# An antibody Fv against a Microvirus nonstructural protein

The target, a nonstructural protein from Microvirus: MKCGVFSIYDSAAGVFTAPTIDVTDVSAKRSFSQAVNNAGSVMGFKPSDFSLYRVGFFDVENGSIEPCVPPVQIVSADRCMKVVIDDEV

The starting antibody Fv: VH: EVQLQQSGVELVRAGSSVKMSCKASGYSATDYQMNWVKQRPGQGLEWIGYNDKKFNIEAYNEKFKGKTTLTVDKSSSTAYMQLRSLTSEDSAVYFCARDDDDDVYTAMAYWGQGTTLTVSS VL: DIQMTQIPSSLSASLGDRVSISCRASQDISRELNWYQQKPDGTIKLLIYFASKLQSGVPSRFSGSGSGTDYSLTISNLEQEDIATYFCQQTFTESQTFGGGTKLEIK

Here is the predicted structure of the unmutated complex.
Amino acid sequence: MKCGVFSIYDSAAGVFTAPTIDVTDVSAKRSFSQAVNNAGSVMGFKPSDFSLYRVGFFDVENGSIEPCVPPVQIVSADRCMKVVIDDEV
Amino acid sequence: EVQLQQSGVELVRAGSSVKMSCKASGYSATDYQMNWVKQRPGQGLEWIGYNDKKFNIEAYNEKFKGKTTLTVDKSSSTAYMQLRSLTSEDSAVYFCARDDDDDVYTAMAYWGQGTTLTVSS
Amino acid sequence: DIQMTQIPSSLSASLGDRVSISCRASQDISRELNWYQQKPDGTIKLLIYFASKLQSGVPSRFSGSGSGTDYSLTISNLEQEDIATYFCQQTFTESQTFGGGTKLEIK
Repeated sequence: MKCGVFSIYDSAAGVFTAPTIDVTDVSAKRSFSQAVNNAGSVMGFKPSDFSLYRVGFFDVENGSIEPCVPPVQIVSADRCMKVVIDDEV
Repeated sequence: EVQLQQSGVELVRAGSSVKMSCKASGYSATDYQMNWVKQRPGQGLEWIGYNDKKFNIEAYNEKFKGKTTLTVDKSSSTAYMQLRSLTSEDSAVYFCARDDDDDVYTAMAYWGQGTTLTVSS
Repeated sequence: DIQMTQIPSSLSASLGDRVSISCRASQDISRELNWYQQKPDGTIKLLIYFASKLQSGVPSRFSGSGSGTDYSLTISNLEQEDIATYFCQQTFTESQTFGGGTKLEIK
């Protein structure tokens, strides 16, 4: 069974974060969106700078790692931002 | 009981736009991922994309980016698909389909009846 | 995109028969594969998810198997209501894809 290996690319810093593992692209995308919208997240401050990538696969049965070359862009943080309405209705 | 009621048959001119609806009953449309699927006459199924308000994410099949906009309206519990710049290739049945009750698996557990779109030249 | 090749494209069988439909992915999809049934009236329902899990309300004569790139749907003891077109779908990657379908007829 393979899991995806995911990392967040910070285009301003030019670096990828320490990677995480998830079962599918959709599952990783759900987790990423929650992190983007978490209070105090730097990604919520400048969301156009951050994107989620799948950088590889990890085989949970034998421990092998396969890279994605190039990494596959999944979503930009600015596409995950909740609309915040200051006027309460 | 979960039900997805889609809008009726659409006959439209090439070059125009259409907006189809998928009304969710038995649950709130913002609580589950809503997928859209195209089927041309006598052909297979093609995934268009999804809108997932629970997690505030969306995705589009590359073939439909720029062609399609998927939205969900909370107050009416209705999902919408807009197709623009219609051609005869857009004539098809379009389904909405909600994912399973279990967040662990991605599967289209509930389906609407389909909306038939005919694009005239 | 992951290509899903479904074989056969059509098949004809008798009531009570056991049939199998094949679905091959162009790469390992880690059992993130679903099976759907489309009746002649156009209605669609989920049969199997995660390669082998039976959806609630689906008869146990339907079963799914496979891993990696190779998957199958087996229908045991065919009934008249099983006249339909069957589709596989992968959900491992963001760009989800369906197989081309298998039209099942009963003699």

Binder residues carry H: for the heavy chain or L: for the light chain, and target residues have no prefix. Numbering is sequential along each chain rather than by an antibody scheme. All structures and outcomes here are model predictions, not experimental results.

The site centres on a helical stretch of the target from D25 to Q34, which presents the positively charged K29 and R30. The heavy chain meets this stretch and reaches R79 through K82, while the light chain meets K2, T24, D25, K29 and F57. Each step alters the best design so far, the incumbent, and is compared with it.

## CDR-H2 and the light chain around K2, K29 and R30

Step 1 substitutes I to L at position H:57, in CDR-H2, and scores below the incumbent. H:I57 rests against K29 and R30. Leucine keeps those contacts and adds S33 and C80, while H:Y50 gains a hydrogen bond to K29. The contacts do not explain the decline, a reminder that touching more residues need not mean fitting better. Isoleucine stays.

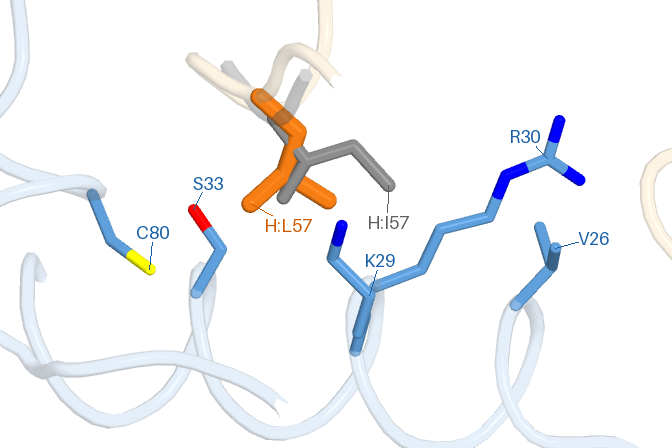
I to L at position H:57 beside K29, R30, S33 and C80, with the old side chain gray, the new one orange and target residues blue. Here and below, any dashes link polar atoms that lie close in one sampled model; the text follows the consensus of the predictions, so the two can differ.

Step 2 tries D to L at position L:28, in CDR-L1. Predicted binding is greatly reduced. H:D52 and the other contact residues are unaltered, yet the variant cannot be placed reliably on the target. L:D28 lies against K2, and its negative charge may suit that lysine's surroundings in a way that a hydrophobic leucine cannot. The aspartate is kept.

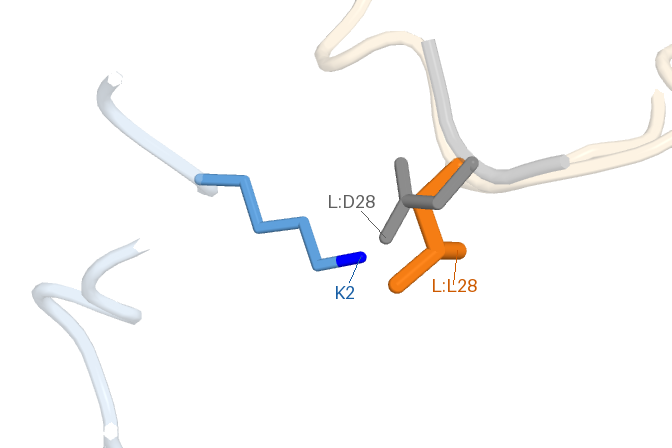
D to L at position L:28, next to the target's K2.

Step 3 makes D to S at position H:52, in CDR-H2, and the predicted effect is strongly negative. H:D52 forms a salt bridge, a pairing of opposite charges, with R30. Serine is shorter and neutral, and no dependable complex emerges with it. Loss of the bridge is the likely cause, and the substitution is dropped.

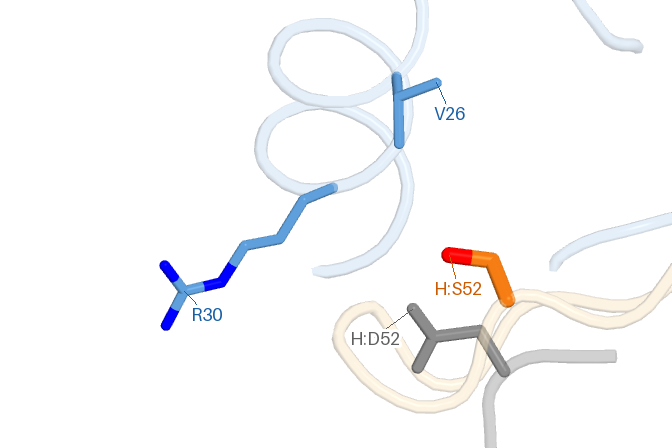
D to S at position H:52, with the target's V26 and R30.

Step 4 combines I to G at position H:57 with E to K at position L:94, in CDR-L3. The pair scores far below the incumbent and is discarded. Glycine removes the side chain that lies along K29 and R30. L:E94 packs against K29, forms a salt bridge with it and has a backbone hydrogen bond to D25, so lysine would put like charges together. The variant's placement is uncertain, and either substitution could be responsible.

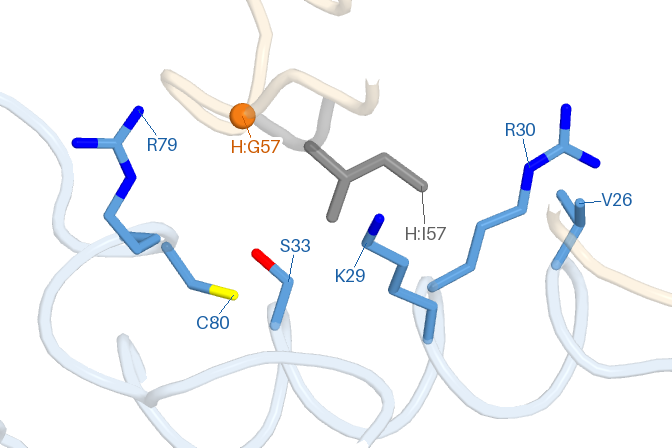
I to G at position H:57, overlaid on the earlier design's pose near V26, K29, R30 and S33.

Step 5 pairs D to N at position H:52 with E to Q at position L:94. Predicted affinity is much lower. These amides keep roughly the shapes of the acids and can still hydrogen-bond, but they lack the charge for salt bridges with R30 and K29. The model finds no convincing arrangement. Charge therefore seems to matter at one or both positions, and the acids remain.

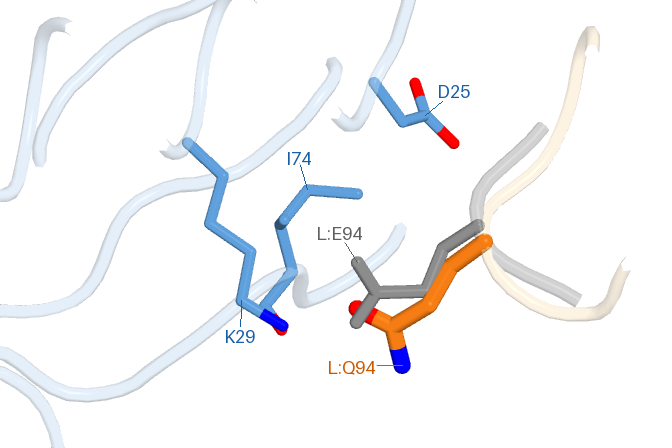
E to Q at position L:94, overlaid on the earlier design's pose near D25, K29 and I74.

## CDR-L3 beside D25 and F57

Step 6 changes T to I at position L:93, and predicted binding is improved. Threonine only grazes D25 and R54, whereas isoleucine settles against D25. Both branch close to the backbone, so the larger, nonpolar residue may fill space at the interface without much disturbance to the loop. This variant becomes the incumbent.

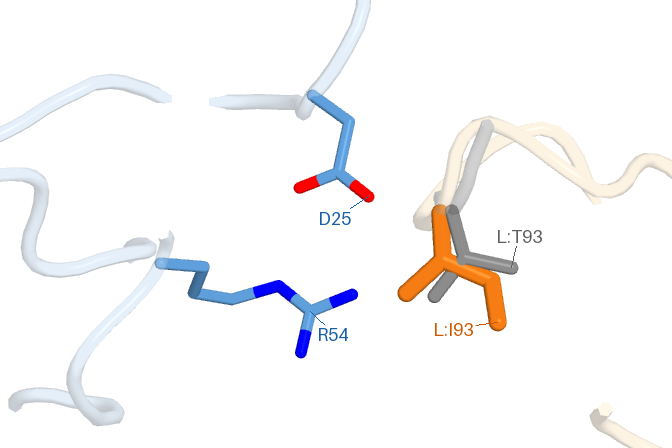
T to I at position L:93, with the target's D25 and R54.

Step 7, F to Q at position L:92, gives lower predicted affinity. The phenylalanine ring lies against K2 and F57. Glutamine preserves the main-chain hydrogen bond with D25 and adds a bond to the backbone of K2, but loses the packing. A broad nonpolar face appears more useful here than that polar link, so L:F92 stays.

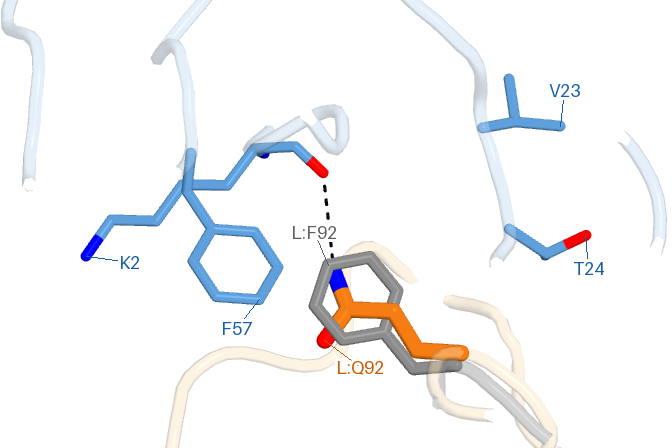
F to Q at position L:92, among K2, V23, T24 and F57.

## CDR-H2 and CDR-L1 at opposite sides of the site

Step 8 joins F to Y at position H:55, in CDR-H2, with E to F at position L:32, in CDR-L1. The predicted effect is positive, and both are carried forward. H:Y55 keeps the packing against R30 and Q34 and the backbone hydrogen bond to S33. L:F32 covers V23 as well as T24, where glutamate reaches only T24.

Elsewhere, H:V104 now meets V23, H:T106 meets V26, and L:I93 trades D25 for F57. Better coverage of hydrophobic target residues is a plausible explanation, but neither substitution is tested alone, so neither can take the credit.

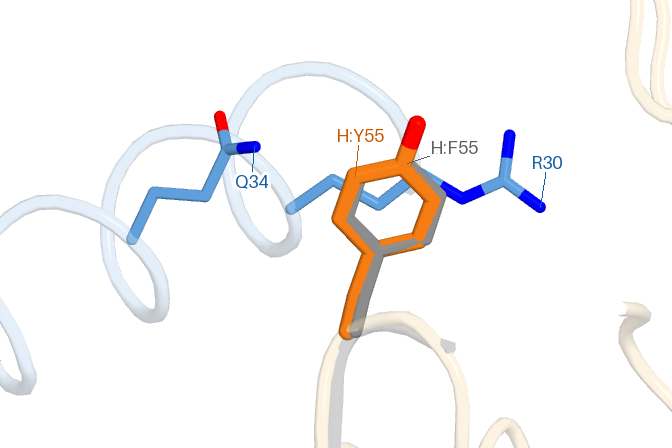
F to Y at position H:55, beside R30 and Q34.

## CDR-H2 against R79 through K82

Step 9 introduces E to A at position H:58, and predicted binding is essentially unchanged. Alanine loses the salt bridge with R79 while retaining the backbone hydrogen bond to K29. That bridge apparently contributes little, perhaps because the attraction only just repays the cost of removing water from the charges. The incumbent keeps its glutamate.

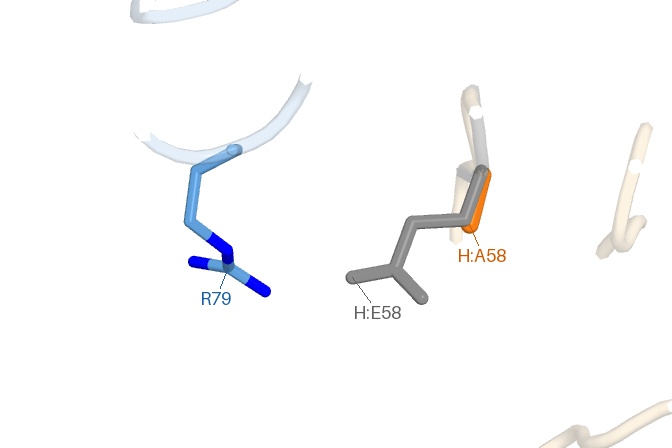
E to A at position H:58, with the target's R79.

Step 10, N to L at position H:56, scores about level with the incumbent. Asparagine hydrogen-bonds to the backbone of C80 and M81 and leans on K82. Leucine retains only the K82 contact, which suggests that those bonds are dispensable. With no gain, it is not adopted.

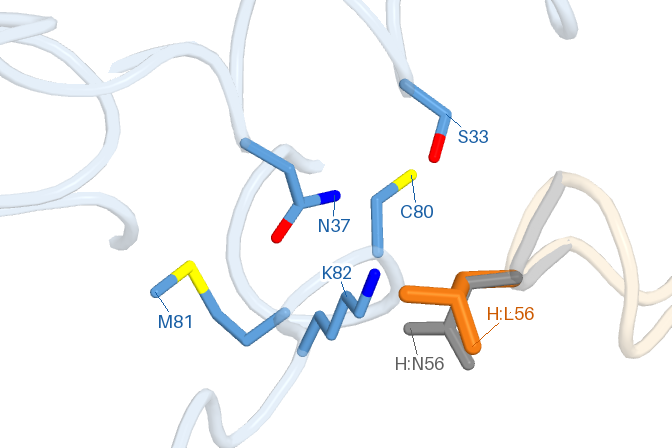
N to L at position H:56, near S33, C80, M81 and K82.

## The loops around the central helix

Step 11 substitutes Q to M at position H:33, in CDR-H1. Predicted affinity is higher, making this the incumbent. Both side chains merely brush V26 and R30, though H:Y50 gains a hydrogen bond to K29. That bond also appears in step 1, which scores lower, so the contacts do not settle the cause. A less polar neighbour may simply suit V26.

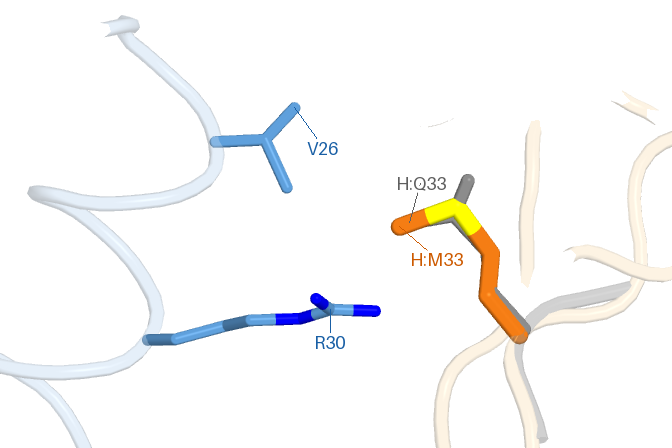
Q to M at position H:33, with V26 and R30.

Step 12 tries Y to L at position H:55, with a negative predicted effect. Leucine still touches R30 and Q34 and keeps the backbone bond to S33. H:D103 even gains packing and a salt bridge with R30, so no lost contact accounts for the result. A flat ring may fit against arginine and glutamine better than a branched chain does. Tyrosine is retained.

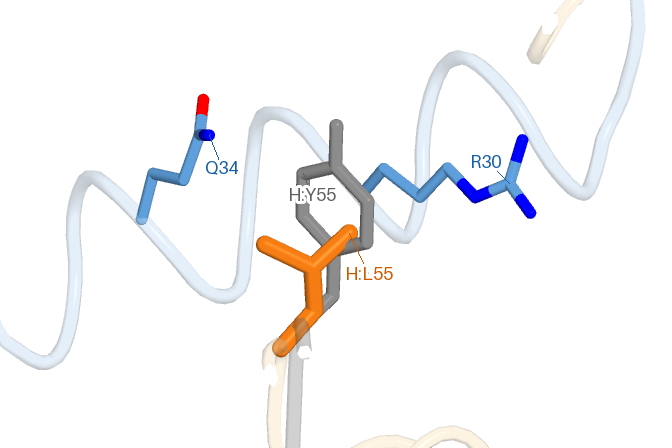
Y to L at position H:55, beside R30 and Q34.

Step 13 couples Y to S at position H:55 with D to N at position L:28. Predicted binding is sharply reduced, and neither is kept. Serine removes the ring from R30 and Q34, asparagine removes the charge beside K2, and the resulting complex is too uncertain to read. The outcome agrees with steps 2 and 12 but cannot be divided between the substitutions.

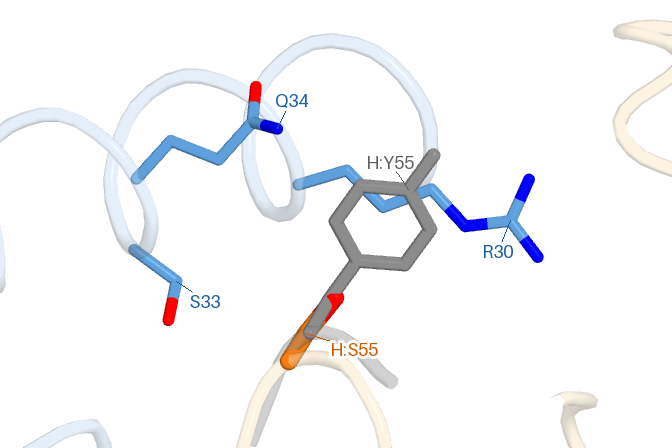
Y to S at position H:55, overlaid on the earlier design's pose near R30, S33 and Q34.

Step 14 makes D to E at position H:101, in CDR-H3, and the predicted effect is about neutral. Neither residue holds a lasting contact with the target, so lengthening the side chain while keeping its charge probably alters little at the interface. H:D101 remains.

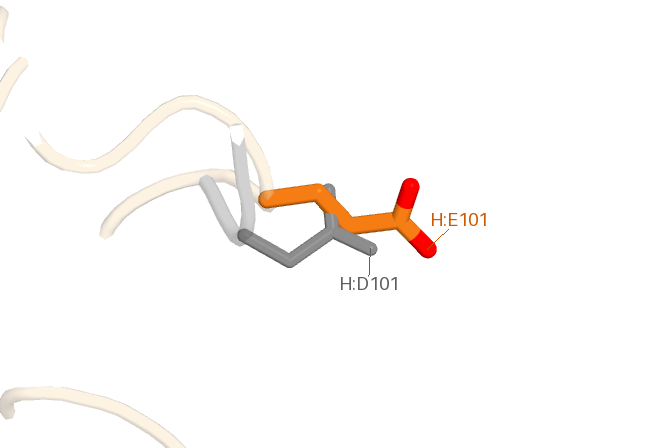
D to E at position H:101, with no target residue close enough to draw.

Step 15 combines I to L at position H:57 with E to D at position H:58, and scores roughly even with the incumbent. Leucine again adds S33 and C80 to its contacts with K29 and R30. Aspartate keeps the R79 salt bridge but loses the backbone bond to K29, while H:M33 comes to rest on V26. These shifts may cancel, or each may be minor. The pair is set aside.

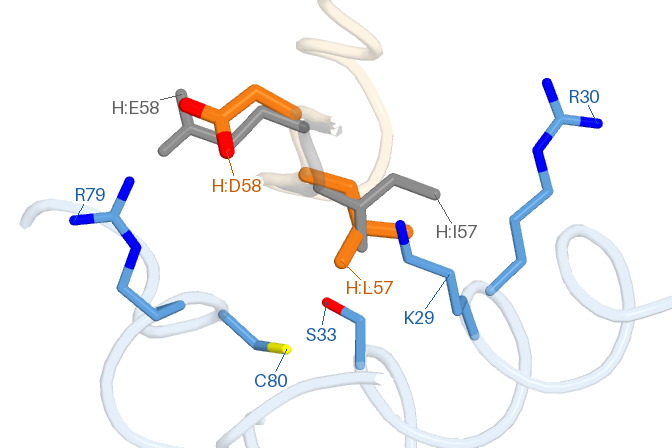
I to L at position H:57 and E to D at position H:58, with K29, R30, S33, R79 and C80.

Step 16 applies I to L at position H:57 alone. Predicted binding is about unchanged, and the incumbent stands. Leucine reaches S33 and C80 as before, while H:E58 loses its backbone bond to K29 and L:E94 its packing against D25. The same substitution is unfavourable in step 1, so its effect may depend on the surrounding sequence. In neither setting does it beat isoleucine.

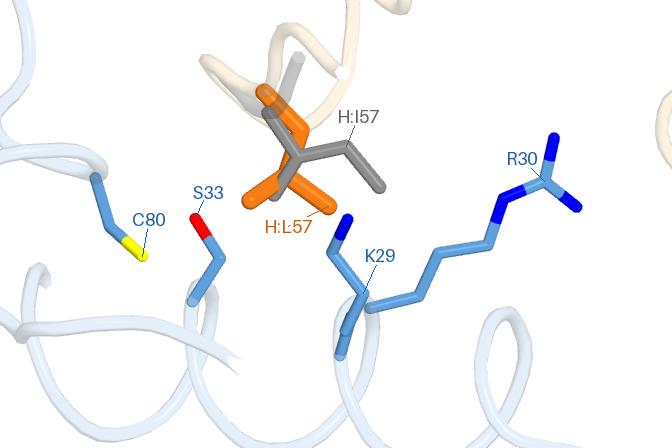
I to L at position H:57, among K29, R30, S33 and C80.

## The interface as a whole

The best design overall is the incumbent from step 11: VH: EVQLQQSGVELVRAGSSVKMSCKASGYSATDYMMNWVKQRPGQGLEWIGYNDKKYNIEAYNEKFKGKTTLTVDKSSSTAYMQLRSLTSEDSAVYFCARDDDDDVYTAMAYWGQGTTLTVSS VL: DIQMTQIPSSLSASLGDRVSISCRASQDISRFLNWYQQKPDGTIKLLIYFASKLQSGVPSRFSGSGSGTDYSLTISNLEQEDIATYFCQQTFIESQTFGGGTKLEIK

It carries T to I at position L:93, F to Y at position H:55, E to F at position L:32 and Q to M at position H:33. It scores far above the starting design, and its interface is predicted with confidence.

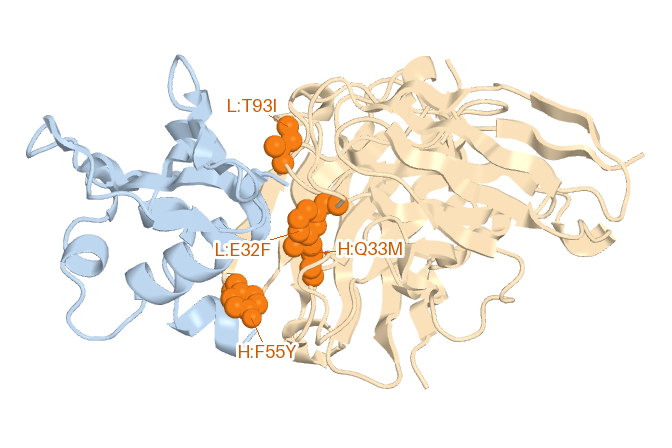
The final complex, with the target pale blue, the binder pale orange and side chains that differ from the start as orange spheres.

The predictions favour acidic side chains facing the target's R30, K2 and K29. The evidence is most direct for H:D52 and L:D28, since L:E94 is changed only alongside other positions. H:D99 also pairs with R30 but is untested. By contrast, the H:58 salt bridge to R79 and the H:56 hydrogen bonds appear optional, and H:101 accepts either acid.

Around these charges, the predictions favour aromatic and nonpolar surfaces: a ring at H:55 against R30 and Q34, phenylalanine at L:92 against K2 and F57, isoleucine at L:93 and methionine at H:33. Phenylalanine at L:32, over V23 and T24, is favoured in combination with H:Y55, and isoleucine remains the safer choice at H:57. They argue against neutralising or reversing the acids near K2, K29 and R30, replacing the rings with aliphatic or polar side chains, and judging a substitution merely by how many residues it touches.